Side-chain swaps in a minibinder against a DUF3211 domain-containing protein

The binder covered two exposed strands and a neighbouring helix on its target, a DUF3211 domain-containing protein from an unclassified Sulfolobus. Every structure and binding outcome described here was computed rather than measured.

Target sequence: MRNRETEYQLFEVINVKPLIVKFSVKDENITLMFYLIPNLVRIEKDQVVSVVSSAIFSVFSDKPRFDDMCDPRKFINKTPIIPEITTIDEGGTEIRVNDKKIIKIKAKITNINVYSDLRDNLGNPCVNVSWIQSINVE

Starting binder, 68 residues: MTEFTIDAPVYYFDADSDLIAVEWEPVEVEVDDDGEILVRQSASNGDPGARPAVDYDRDEVLARAERQ

Predicted starting complex, target first:
Amino acid sequence: MRNRETEYQLFEVINVKPLIVKFSVKDENITLMFYLIPNLVRIEKDQVVSVVSSAIFSVFSDKPRFDDMCDPRKFINKTPIIPEITTIDEGGTEIRVNDKKIIKIKAKITNINVYSDLRDNLGNPCVNVSWIQSINVE
Amino acid sequence: MTEFTIDAPVYYFDADSDLIAVEWEPVEVEVDDDGEILVRQSASNGDPGARPAVDYDRDEVLARAERQ
Repeated sequence: MRNRETEYQLFEVINVKPLIVKFSVKDENITLMFYLIPNLVRIEKDQVVSVVSSAIFSVFSDKPRFDDMCDPRKFINKTPIIPEITTIDEGGTEIRVNDKKIIKIKAKITNINVYSDLRDNLGNPCVNVSWIQSINVE
Repeated sequence: MTEFTIDAPVYYFDADSDLIAVEWEPVEVEVDDDGEILVRQSASNGDPGARPAVDYDRDEVLARAERQ
């Protein structure tokens, strides 16, 4: 009955550690904290076939200021600043499925485009973050 | 290293982690020489309340990479 169907599985969150990066744009120092939040795990015939996780990140500036609202539709008319990124913590998310399988979910930020004349509702700079995501099943 | 694009469901969650949409989108995938699946994504802090999460079948991705 069960072994011929795909089923979503309950999982226990062991650890959610932020990926933390820092960068600077025109003397403004920015910290970005990036989280992978597990949503769903599918298992078929005792094999992990899918892990769905959401990416959530926050941007924190040491010099917040209000300006034109952050809106990705404005990016095509603007040239971003692409800073050098320093990784402070690699982060990662770890979950357990069926009391024995360990799944590690990781990301690496590959690029941050900064639109410093656009600001979010807290005055932090508008960004577009690109990352690669991987899953390891132990 | 094998790179290709898959048409995959992307789940969109709101700030309360409620699922609000599922959209099928092209997603760039790379399978490295060790068989690790690397999925490329991007997002902006200008898209409040949208938290995309890509779903894909690992066996199907690996099988496709072997055919390349």

At the start, binder V39, Q41 and A43, in strand 3, paired backbone to backbone with target Q133, W131 and V129. Binder strand 4 and the beginning of the helix ran along target V49 to I56.

In trial 1, predicted binding went down with I37->V + S42->N + S44->V. Position 37 remained marginal, N42 added a hydrogen bond to target N128, and V44 exchanged serine's bond to the target V127 backbone for packing against target P72 and N128. Losing that hydroxyl may have outweighed the gains, and the starting design remained the running best.

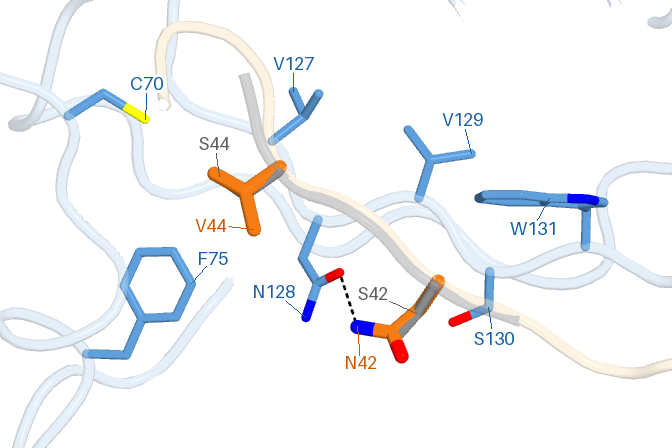
S44->V and S42->N near target F75, V127 and N128, with old side chains gray, new ones orange and target residues blue. Only one of the repeated predictions is pictured each time, with dashes for its possible hydrogen bonds; only those that persist from model to model count as bonds in the text.

In trial 2, S42->G + A43->V + Y56->V badly hurt predicted binding. G42 lost its packing against target S130, while V43 kept its backbone pairing but lay against target F57 instead of W131. Position 56 stayed peripheral. Glycine may have loosened the strand, though its effect was not isolated.

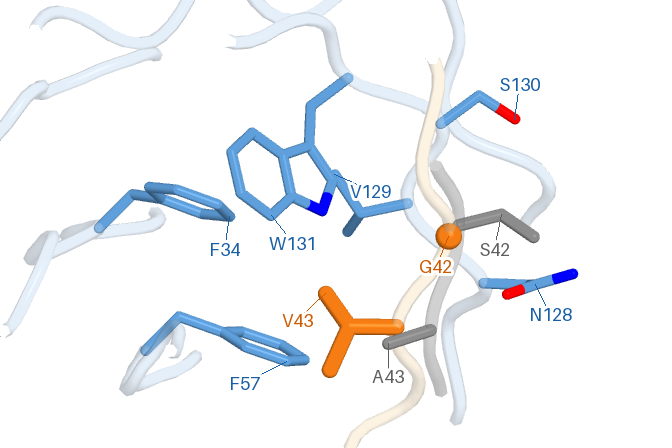
A43->V and S42->G beside target F57, S130 and W131.

Trial 3, N45->W + R51->Y + D55->G, amounted to a large downgrade in predicted binding, and the binder could not be placed reliably. N45 had hydrogen-bonded to the backbone of target P125 and V127, R51 had rested on target I56, and D55 had formed a salt bridge with target R42, which glycine cannot do.

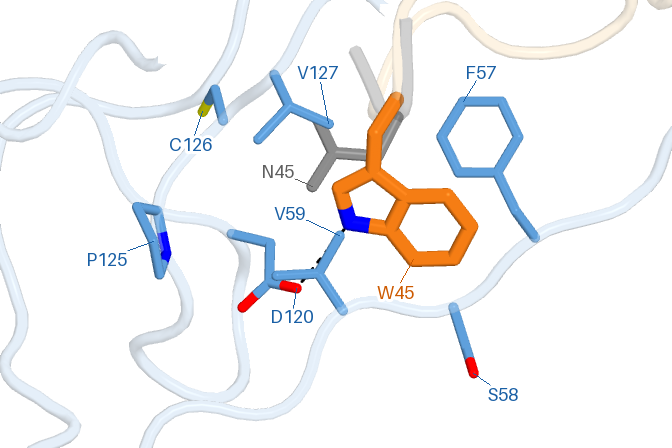
N45->W among target F57, V59, P125 and V127.

Trial 4 assessed the Y56->N variant, whose modelled binding was far weaker than that of the running best. Both loop residues only grazed the target, yet nearby binder R58 lost its backbone bond and packing with target V49. The tyrosine may therefore have helped hold this segment in position.

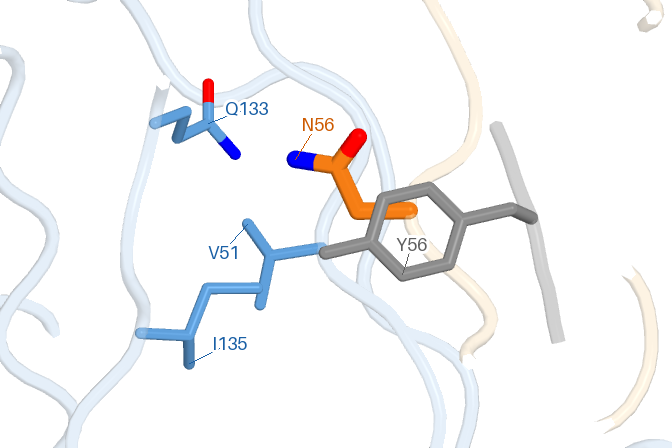
Y56->N near target V51, Q133 and I135.

Introducing S42->L in trial 5 gave much looser predicted binding. Leucine still met target S130, but binder E36 lost its contacts with target S134, and binder A43 shifted from target W131 to F57. The larger side chain seems to have disturbed the seating of the strand.

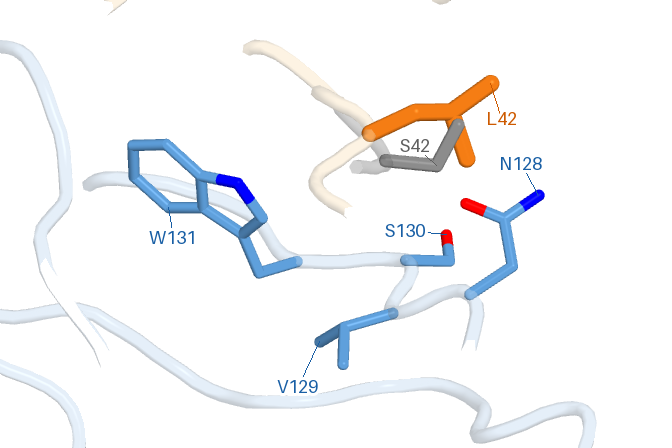
S42->L beside target N128 and S130.

In trial 6, Q41->L increased the binder's predicted affinity. Leucine kept the backbone bond and packing with target W131 and also reached target Q133. Binder P52 gained contact with the same tryptophan, although D55 lost its salt bridge. A nonpolar side chain plausibly suited the indole ring better than an amide did. This variant became the running best.

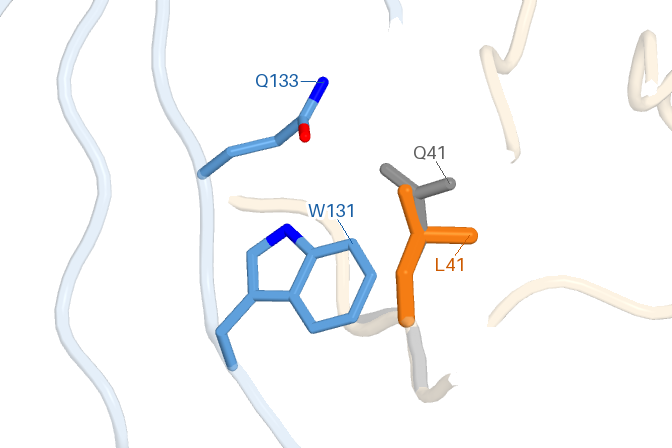
Q41->L beside target W131 and Q133.

In trial 7, computed binding fell sharply with A43->L + S44->Q + R58->A, leaving no dependable model of the complex. Leucine may have crowded target W131, and glutamine may have been too long to reproduce serine's bond to target V127. Alanine also removed a side chain that had bonded to the backbone of target V48 and I135.

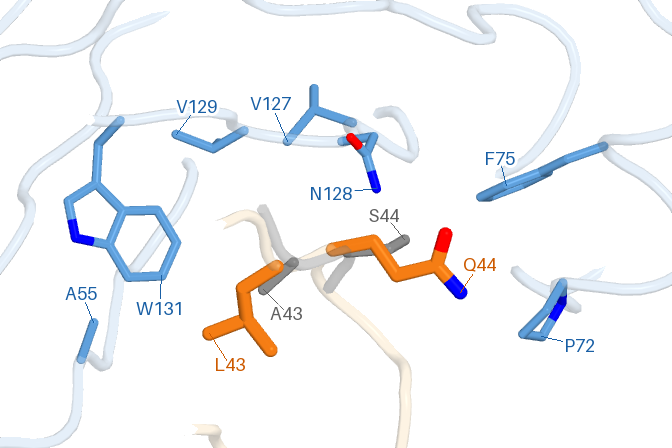
A43->L and S44->Q near target F75, V127 and W131.

The E36->Y + V39->A + A43->V change in trial 8 greatly harmed predicted binding and left the binder's placement uncertain. E36 had hydrogen-bonded to target S134, V39 had lain against target Q133, and A43 against target W131. With all three strand positions altered together, no single cause could be assigned.

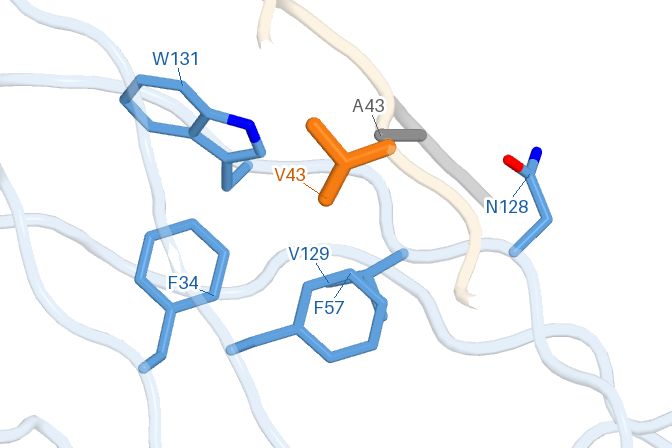
A43->V among target F34, F57 and W131.

Trial 9, A53->F + D55->E + Y56->F, was a steep downgrade in expected binding, with no trustworthy bound structure. A53 had sat against target S54, where a ring might not fit. Glutamate kept the charge of D55, but its extra length may have spoiled the hydrogen bond to target S50.

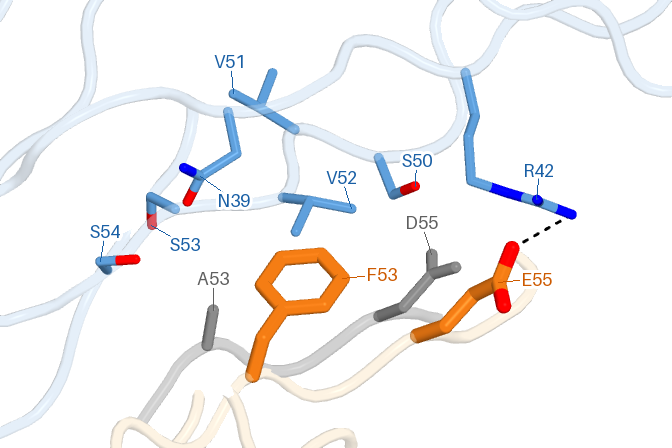
A53->F and D55->E near target R42, S50 and S54.

For the R40->G + S42->E + G46->P variant of trial 10, predicted binding was much weaker than that of the running best. G40 gave up packing against target I132, E42 stayed on target S130, and P46 reached target C70 and D120. Binder S44 switched its hydrogen bond from target V127 to N128. A more flexible strand or a stiffer loop could have been responsible.

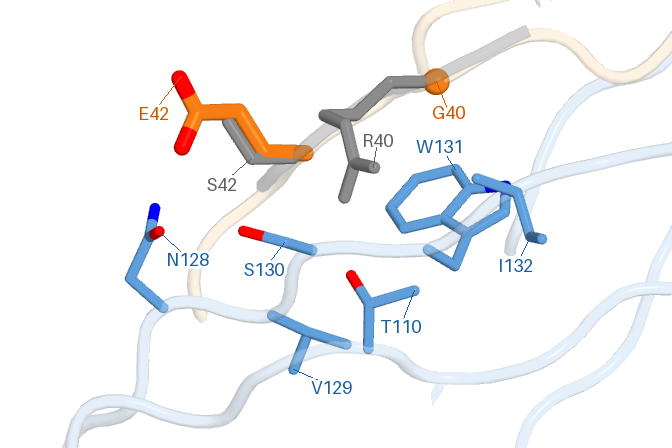
S42->E and R40->G beside target S130 and I132.

Introducing N45->D + R51->V + D55->P in trial 11 produced far looser modelled binding and no reliable placement. Aspartate lacks the amide donor that N45 probably offered the backbone of target P125 and V127. Valine shortened the side chain that had reached target I56, and proline may have distorted strand 4.

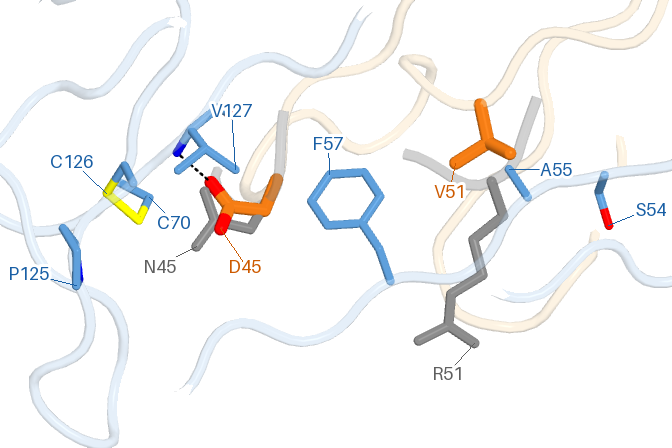
N45->D and R51->V near target F57, P125 and V127.

In trial 12, N45->Y decreased predicted affinity. The ring spread over target F57, S58, V59, D120 and V127 and hydrogen-bonded to that aspartate. However, the bond to target P125 disappeared, as did the one from binder S44 to target V127. Broader contact apparently did not compensate for these polar links.

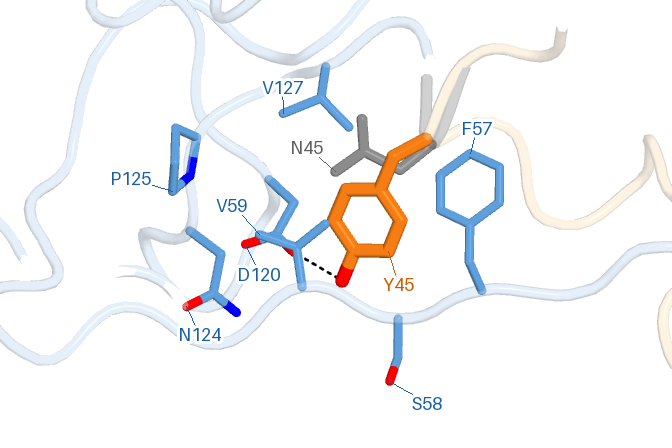
N45->Y among target F57, V59, D120 and P125.

With L38->M + S44->E + Y56->L in trial 13, predicted binding dropped. M38 reached target I132, and the L56 backbone bonded to target S50. E44 bonded to target N128 instead of V127, and binder R58 lost its bond to target V48. The mixed contact changes did not single out a cause.

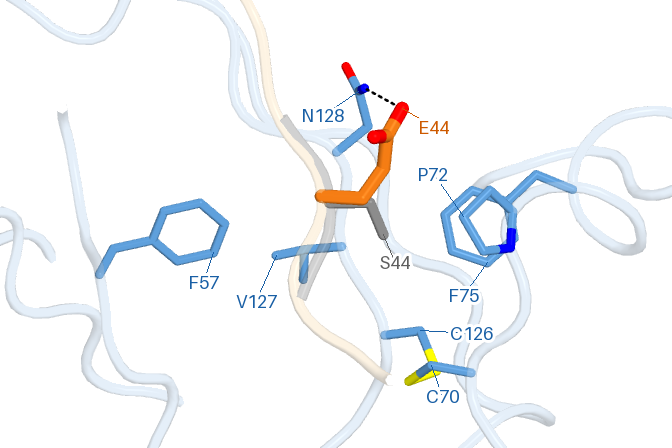
S44->E near target F75, V127 and N128.

In trial 14, R40->M + D47->E + R58->F helped predicted binding. F58 kept the backbone bond to target V49 and settled against target V48 through V51 and I135, a largely nonpolar patch that plausibly suited an aromatic ring better than arginine. E47 gained a backbone bond to target C70, M40 made little contact, and the salt bridge between D55 and target R42 returned. No swap was isolated, and all three joined L41 in the running best.

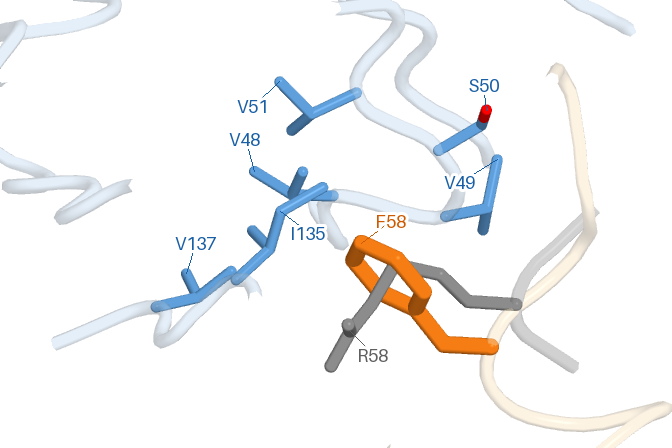
R58->F among target V48, V49, V51 and I135.

Trial 15, Y56->F, represented a downgrade in computed binding. The backbone bond to target S50 persisted, and binder L38 gained contact with target S134. Removing the hydroxyl thus appeared costly for a reason the contacts did not reveal.

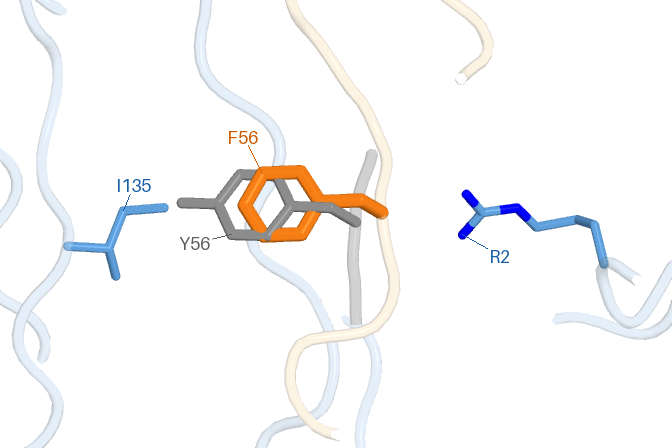
Y56->F near target R2 and I135.

Trial 16 assessed L38->Y + A53->V + F58->E, for which predicted binding was far weaker than that of the running best, with no credible bound arrangement. L38 had been peripheral. Valine may have crowded target S53 and S54, while glutamate put a charge where F58 had covered target valines and I135.

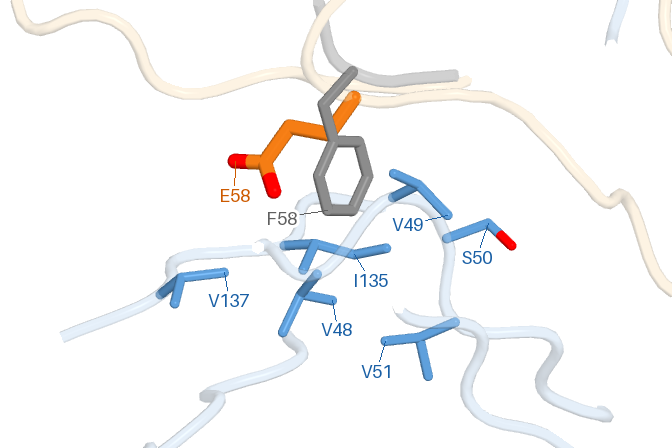
F58->E among target V48, V49, V51 and I135.

The best design overall carried R40->M + Q41->L + D47->E + R58->F. It had a confidently modelled interface and was predicted to bind far better than the start.

Final binder: MTEFTIDAPVYYFDADSDLIAVEWEPVEVEVDDDGEILVMLSASNGEPGARPAVDYDFDEVLARAERQ

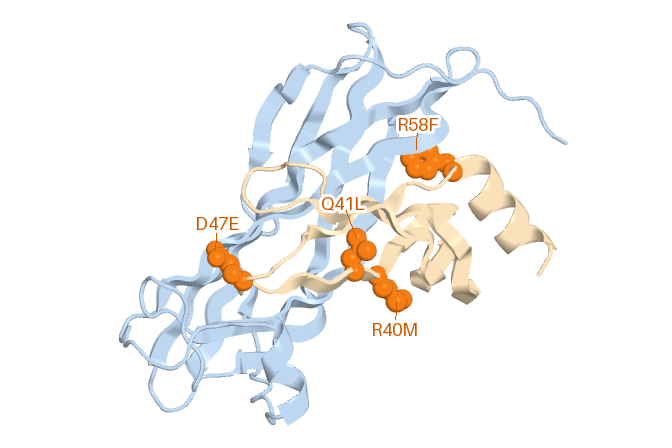
The final complex, with the target pale blue, the binder pale orange and the swapped side chains as orange spheres.

Overall, the predictions favored a binder whose positions 39, 41 and 43 paired with the target strand from V129 to Q133. Leucine at 41, against target W131, was the only gain shown by a single swap. Phenylalanine at 58, on the nonpolar patch around target V49, was favored in company with M40 and E47. The preferred polar contacts came from short side chains: S44 and N45 to the target backbone around V127, and D55 to target R42 and S50.

The predictions also favored keeping serine at 42, tyrosine at 56 and, on the evidence of combined swaps only, alanine at 43 and 53. They argued against leucine at 42 and large rings at 45 and, again only in combinations, against glycine or proline in the contacting strands and an acid at 58.